# An antibody Fv against a DUF3307 protein

The surface that this antibody covers is assembled from several helical segments and the loops beside them. It presents charged side chains, exposed backbone, and nonpolar patches of alanine, proline, leucine and isoleucine. It belongs to the target, a DUF3307 domain-containing protein from Actinomycetes.

Target sequence: MVFEGFLAHLAGDFLIQSEWMASKKTQRWWPAIVHGLTYTLPFLFITQSPWALAVISGTHIVIDRYRLARYVVWLKNWIAPRGWNPPWAKCTATGYPPEKEPGFAIGLLIVADNTMHLVINSVALTCLV

Starting binder: VH: EVQLVQSGAEVKKPGASVKVSCKASGYYYYDPLFHWVRQAPGQGLEWMGRIDFDFDTTNYAQKFQGRVTMTRDTSISTAYMELSRLRSDDTAVYYCARYYYFYWGQGTLVTVSS VL: QSVLTQPPSVSEAPRQRVTISCSGSSSYIEKYDIHWYQQLPGKAPKLLIYYNNKRPAGVSDRFSGSKSGTSASLAISGLQSEDEADYYCAALDYERETAVFGGGTKLTVL

The two are predicted to dock like this:
Amino acid sequence: MVFEGFLAHLAGDFLIQSEWMASKKTQRWWPAIVHGLTYTLPFLFITQSPWALAVISGTHIVIDRYRLARYVVWLKNWIAPRGWNPPWAKCTATGYPPEKEPGFAIGLLIVADNTMHLVINSVALTCLV
Amino acid sequence: EVQLVQSGAEVKKPGASVKVSCKASGYYYYDPLFHWVRQAPGQGLEWMGRIDFDFDTTNYAQKFQGRVTMTRDTSISTAYMELSRLRSDDTAVYYCARYYYFYWGQGTLVTVSS
Amino acid sequence: QSVLTQPPSVSEAPRQRVTISCSGSSSYIEKYDIHWYQQLPGKAPKLLIYYNNKRPAGVSDRFSGSKSGTSASLAISGLQSEDEADYYCAALDYERETAVFGGGTKLTVL
């Protein structure tokens, strides 16, 4: 179930997601909702639980619409030792501070975003099915 | 790579308003902050203000308070800067910038003829 | 009139090294990260140095930055005719979400 959830996530984000969804989901609700709902389609092969599917789609819609991974990246550094915990004002683009090279920061943010979705989906598939 | 494409040059009379657009396209990096900077002919760079796309909040330089309005249209990734009650000393190239001023638009020349 | 002070012009011969200074109050320079921009004639500013001494991808290692005490410096080695431009330092105040630019320095390659 967790491994099938991993494959379903990859299918939803990298095989089903159109360029329109990817480019517009952070700006408008409609592309975010369309992406979240179509992202959830592969999970129908894993479960019919309306609770699990609602959590998987709903969290994906909201996280993508507001780019919430940035806040998680920033917050994980907030508890770091002095000098390693930059203010949010320096981190608004990626959650990482501007001294980190932009391409690398974006890559890490993408990994963080995918990790958030995978963790949430795994909890939904194990606890709400 | 971020691409910032601004609206074309404009000629205005004193007392009029101008609205310059800045569209972000073909980019991987999203930063909610759009900054506006102008440069009078032969002069340096002057910060005007910024708009936060996530919260629709603005912060203007004191010099432009009451004359500048910055807005956004998130559906087309476009920021707008409107400057009212134009004077001849508002003649300048107006730039937008993003990602901590890493990326700049091509500039929009606004000429205010007396 | 700028909080950040730059010399109005500098000049040097090809293949030599030039340094452009950016000074301000000691509390200001120490507090903020300094960025450097190149503006070719008729073009938009282009980032050369961020966070005092880092180069973005695609910027030659001929450009370097440093900051100490009351000033920051941009150094350009191996000068080429293409380096003739205006150079600006900037201090970003992330807390107030504002930016302050130096007055600019015109570089002439003799």

All structures here are computed, and the effect of each replacement is inferred from those predictions rather than measured. Numbering is sequential along each chain and follows no antibody scheme. Binder residues are marked heavy-chain or light-chain, and each mutant is built from and compared with the incumbent, the best design so far.

## 1. Heavy-chain L33W/Y99N, light-chain Y50W/Y94I

With heavy-chain L33W/Y99N and light-chain Y50W/Y94I, the predicted affinity for the target falls. The mutant gains two bulky tryptophans and gives up three tyrosines. Neither it nor the starting design docks reliably, so contacts cannot explain the decline. The starting design remains the incumbent.

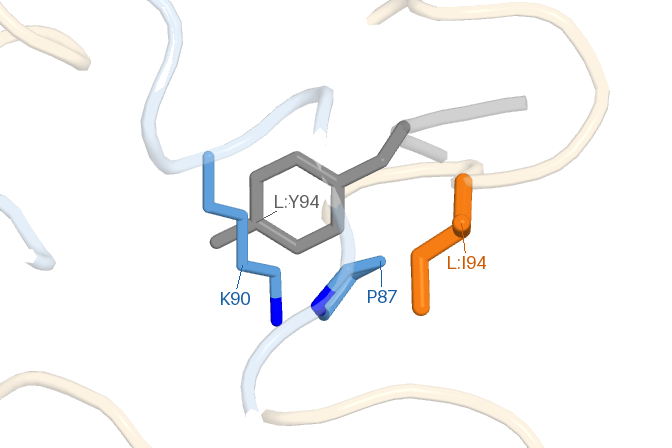
Light-chain Y94I near target P87 and K90, with the earlier binder laid onto the mutant's pose, the old side chain gray, the new one orange and target residues blue. Only one of the repeated predictions is pictured each time, with dashes for its possible hydrogen bonds; some don't hold up in repeat predictions, and the text doesn't count them.

## 2. Heavy-chain Y99W/Y100L, light-chain Y50W/E95V

When heavy-chain Y99W/Y100L and light-chain Y50W/E95V are applied, contact with the target is expected to weaken. The set makes the binder more hydrophobic, yet its placement stays uncertain, and no single replacement can be blamed. None is kept.

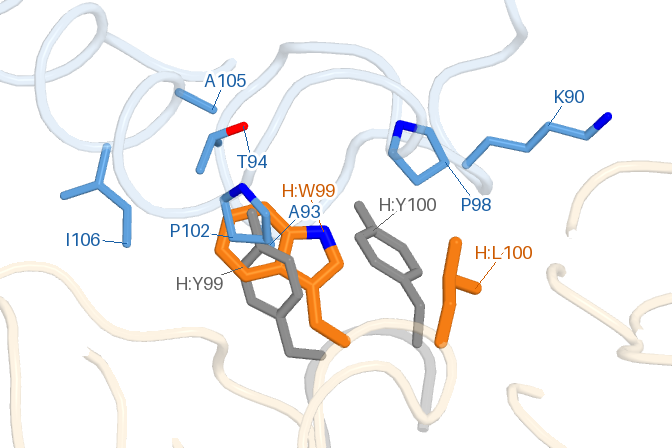
Heavy-chain Y99W/Y100L with target K90, A93, P98, P102 and I106.

## 3. Heavy-chain D54S

Due to heavy-chain D54S, the modelled interaction is reinforced. The binder now takes a defined position, in which this CDR-H2 serine hydrogen-bonds to the backbone of target T26 while its own backbone bonds to target R65. A short hydroxyl side chain probably suits such a close approach to the target's main chain. This mutant becomes the incumbent.

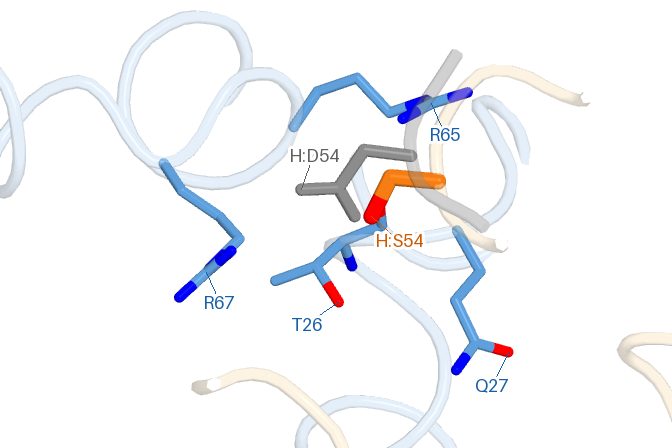
Heavy-chain D54S near target T26, Q27, R65 and R67, with the earlier binder laid onto the mutant's pose.

## 4. Heavy-chain F55Y

If the binder carries heavy-chain F55Y, it is predicted to bind less strongly. Either ring at this CDR-H2 position rests against target Y66. Elsewhere, heavy-chain F53 leaves target Q27, and light-chain K54 meets target E99. The added hydroxyl finds no hydrogen-bond partner on the target and may shift the loop. Phenylalanine stays.

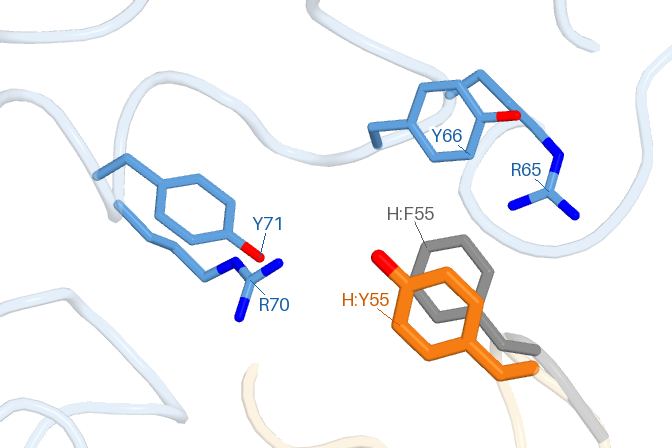
Heavy-chain F55Y with target R65, Y66, R70 and Y71.

## 5. Heavy-chain Y100R, light-chain Y50I/Y51I/Y94V

With heavy-chain Y100R and light-chain Y50I/Y51I/Y94V in place, the binder is predicted to fall far short of the incumbent. Beforehand, heavy-chain Y100 hydrogen-bonds to the target backbone at K90 and A93. Light-chain Y51 bonds to target K90 and lies against P98 and E99, light-chain Y94 covers target A89, K90 and P98, and light-chain Y50 grazes target E99.

The mutant has no dependable placement. Stripping so many rings from one patch is a likely cause, though their shares cannot be separated. All four tyrosines are retained.

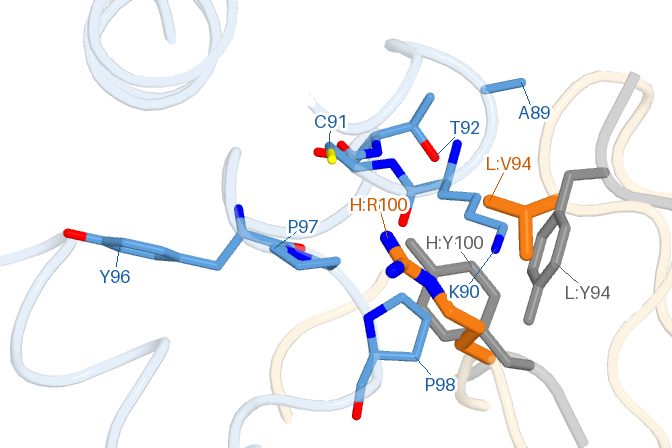
Heavy-chain Y100R and light-chain Y94V near target A89, K90 and P98, with the mutant laid onto the earlier design's pose.

## 6. Heavy-chain Y28M

With heavy-chain Y28M, the computed affinity stays about where it was. The CDR-H1 tyrosine leans on target S23, whereas methionine only brushes target Q27. Heavy-chain Y99 and F102 gain contact with target P98, and heavy-chain Y100 bonds to target T92, while light-chain Y51 leaves target E99. These shifts may offset one another, and the incumbent stands.

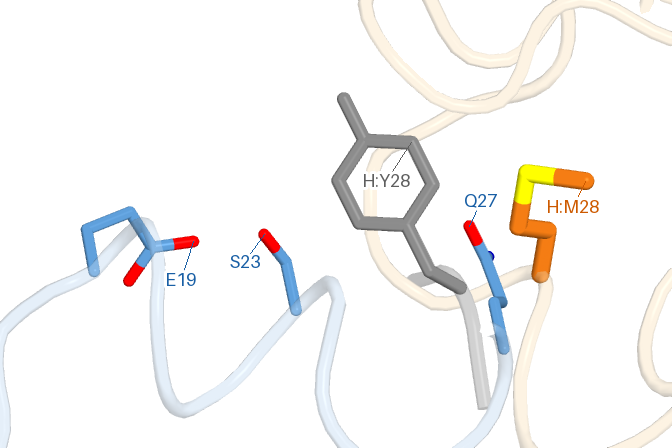
Heavy-chain Y28M with target E19, S23 and Q27.

## 7. Heavy-chain Y100S

When heavy-chain Y100S is applied, the predicted association weakens. In CDR-H3, the tyrosine lies against target A93 and P98 and hydrogen-bonds to the backbone of target K90 and A93. With serine, the docking becomes uncertain. Serine keeps a hydroxyl but presumably lacks the reach and packing surface of the ring, so tyrosine stays.

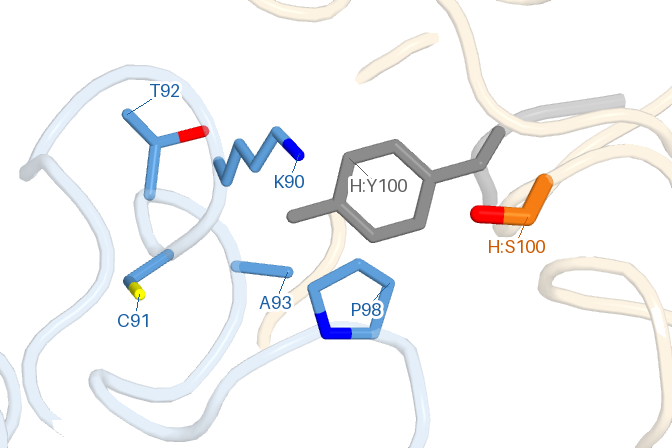
Heavy-chain Y100S with target K90, T92, A93 and P98.

## 8. Light-chain D33S

Due to light-chain D33S, the modelled interaction is severely undermined. This CDR-L1 aspartate forms a salt bridge with target K90, and the serine mutant finds no reliable position. A neutral hydroxyl cannot balance the lysine's charge, which suggests that the ion pair anchors the light chain. Aspartate is kept.

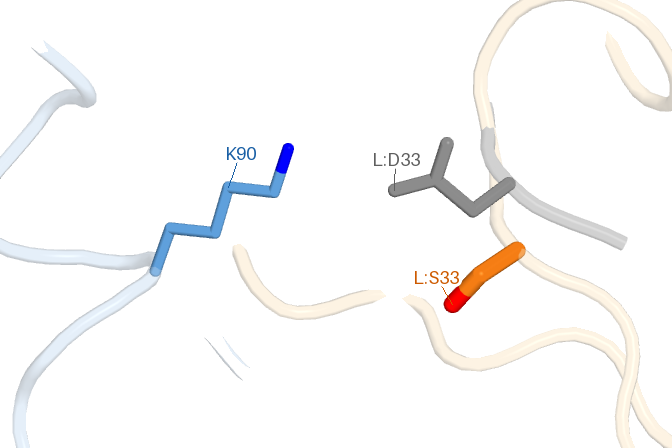
Light-chain D33S with target K90.

## 9. Heavy-chain S54L

If the binder carries heavy-chain S54L, it is expected to bind much less strongly. Leucine cannot make the serine side chain's hydrogen bond to the backbone of target T26, and its branched bulk may crowd the approach to target R65. The complex is no longer well defined, and serine remains.

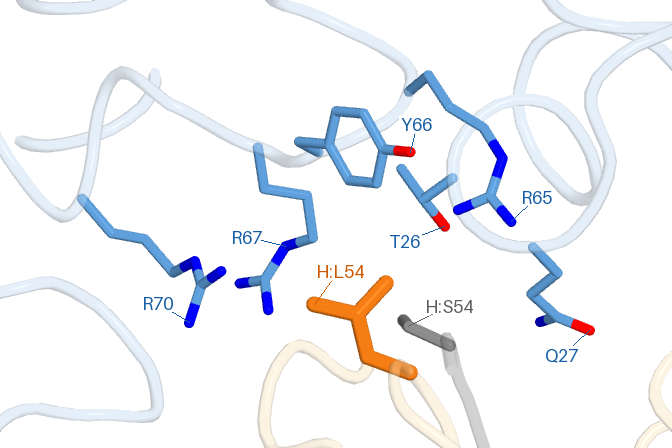
Heavy-chain S54L with target T26, Q27, R65 and Y66.

## 10. Heavy-chain Y30E

With heavy-chain Y30E in place, the binder is predicted to underperform the incumbent. This CDR-H1 tyrosine bonds through its backbone to target R67 and rests against target I106. Glutamate leaves the placement unresolved, perhaps because a carboxylate is costly beside a nonpolar helix face, even with an arginine nearby. The replacement is dropped.

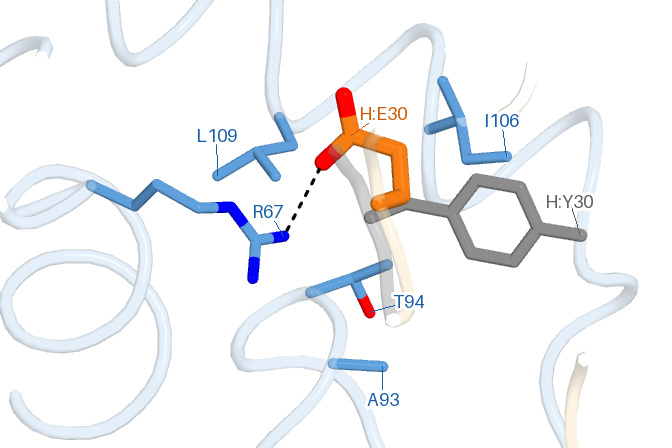
Heavy-chain Y30E with target R67, A93, I106 and L109.

## 11. Heavy-chain Y30G

With heavy-chain Y30G, the predicted affinity rises sharply. Glycine gives up the contact with target I106 but preserves the backbone hydrogen bond to target R67. Its neighbours gain: heavy-chain Y27 settles on target A22 and S23, and heavy-chain Y29 reaches target L109.

Removing the side chain probably gives the loop room or flexibility that neither tyrosine nor glutamate allows. This mutant becomes the incumbent.

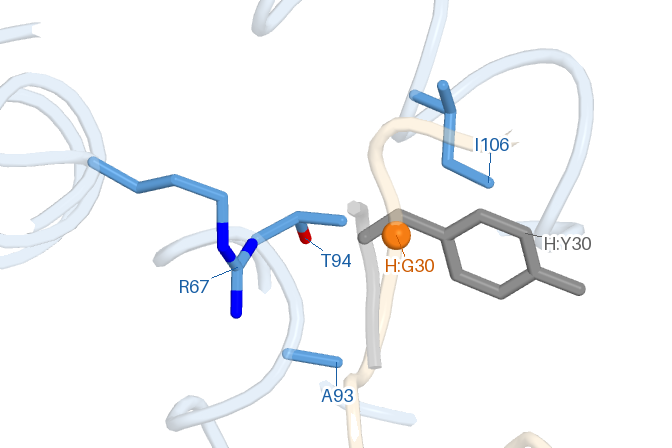
Heavy-chain Y30G with target R67, A93, T94 and I106.

## 12. Light-chain Y94L

When light-chain Y94L is applied, contact with the target is expected to weaken greatly. The CDR-L3 tyrosine spans target A89, K90 and P98, while leucine reaches only the latter two. Heavy-chain Y99 also loses target A93, and heavy-chain Y100 loses a hydrogen bond that it makes to target T92 in the incumbent. The broad ring may therefore help seat CDR-H3 as well. Tyrosine stays.

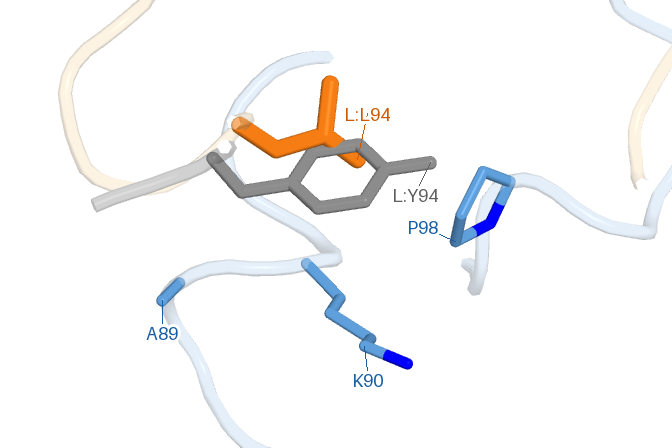
Light-chain Y94L with target A89, K90 and P98.

## 13. Heavy-chain Y27I/Y28F/P32N, light-chain E97Q

Due to heavy-chain Y27I/Y28F/P32N and light-chain E97Q, the computed interaction is strengthened. In CDR-H1, heavy-chain I27 keeps target A22 and S23 and adds E19. Heavy-chain F28 lies on target I106, as the tyrosine does by this stage. Heavy-chain N32 hydrogen-bonds to target T26 and Q27, whereas proline merely skims target R67.

Light-chain position 97, in CDR-L3, makes no lasting contact in either form, and light-chain E95 loses target A89. The asparagine's hydrogen bonds are a plausible contribution, but no mutant isolates them. All four replacements pass into the new incumbent.

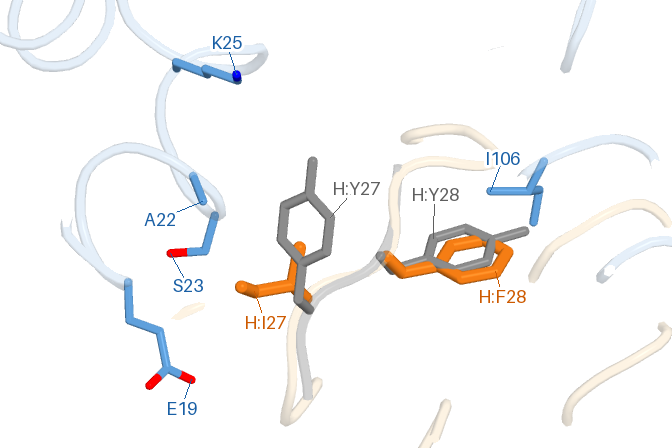
Heavy-chain Y27I/Y28F with target E19, A22, S23 and I106.

## 14. Heavy-chain Y29L/F53E/Y99N/Y100R

If the binder carries heavy-chain Y29L/F53E/Y99N/Y100R, it is predicted to bind far less strongly. In the incumbent, heavy-chain Y29 nestles among target T26, R67, L109 and I110, and heavy-chain F53 covers target Q27. Heavy-chain Y99 meets target A93 and P102, and heavy-chain Y100 both touches target A93 and bonds to its backbone.

The mutant cannot be placed reliably. Lost aromatic surface and new charges could both contribute, and the set is discarded.

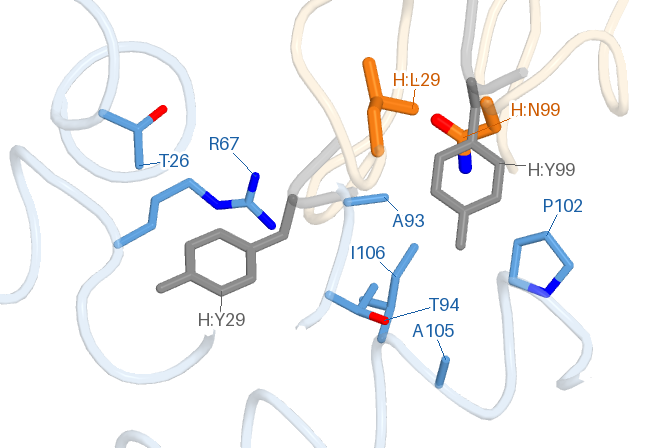
Heavy-chain Y29L/Y99N with target T26, R67, A93, P102 and I106.

## 15. Heavy-chain S54D

With heavy-chain S54D in place, the binder is predicted to trail the incumbent. The restored aspartate forms a salt bridge with target R65 in place of serine's hydrogen bonds to target T26 and R65. Heavy-chain N32 also loses its bonds to target T26 and Q27, and heavy-chain F53 slips off Q27. The ion pair apparently does not repay the disrupted network, so serine is retained.

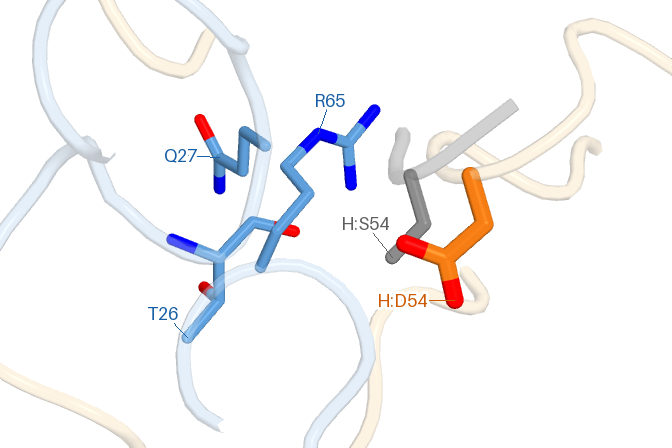
Heavy-chain S54D with target T26, Q27 and R65.

## What this target wants from a binder

The best design is mutant 13, which carries heavy-chain Y27I/Y28F/Y30G/P32N/D54S and light-chain E97Q. It is predicted to bind far better than the starting design, through a confidently modelled interface.

Final binder: VH: EVQLVQSGAEVKKPGASVKVSCKASGIFYGDNLFHWVRQAPGQGLEWMGRIDFSFDTTNYAQKFQGRVTMTRDTSISTAYMELSRLRSDDTAVYYCARYYYFYWGQGTLVTVSS VL: QSVLTQPPSVSEAPRQRVTISCSGSSSYIEKYDIHWYQQLPGKAPKLLIYYNNKRPAGVSDRFSGSKSGTSASLAISGLQSEDEADYYCAALDYERQTAVFGGGTKLTVL

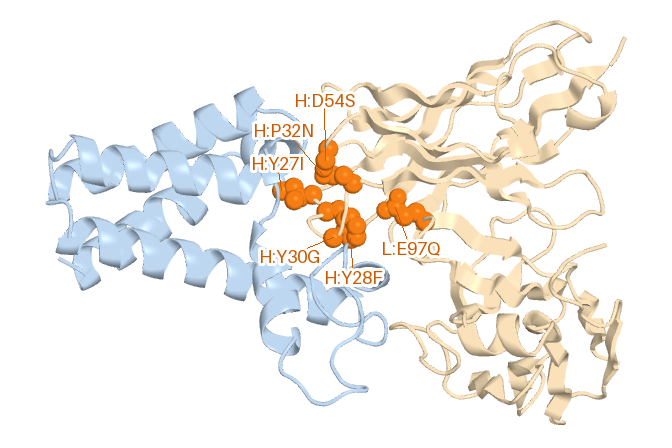
The whole final complex, with the target pale blue, the binder pale orange and side chains that differ from the start as orange spheres.

Around target K90, A93 and P98, the predictions favor an acid accompanied by aromatic rings. Light-chain D33 pairs with the lysine, light-chain Y94 supplies a broad packing surface, and heavy-chain Y100 reaches the target backbone. Single replacements support each of these.

Near target T26 and R65 to R67, they favor small residues that permit backbone hydrogen bonds: glycine at heavy-chain 30 and serine at heavy-chain 54. Beside them, heavy-chain F55 offers target Y66 a plain phenyl ring. Packing by heavy-chain I27, F28, Y29, F53 and Y99 and light-chain Y50 and Y51, and hydrogen bonding by heavy-chain N32, extend the interface, although these residues are tested only in groups.

The predictions disfavor trading the tyrosines around target K90 for non-aromatic residues, removing the charge of light-chain D33, or adding a hydroxyl to heavy-chain F55. They also argue against leucine at heavy-chain 54, and against acids at heavy-chain 30 or 54, however inviting the nearby target arginines look.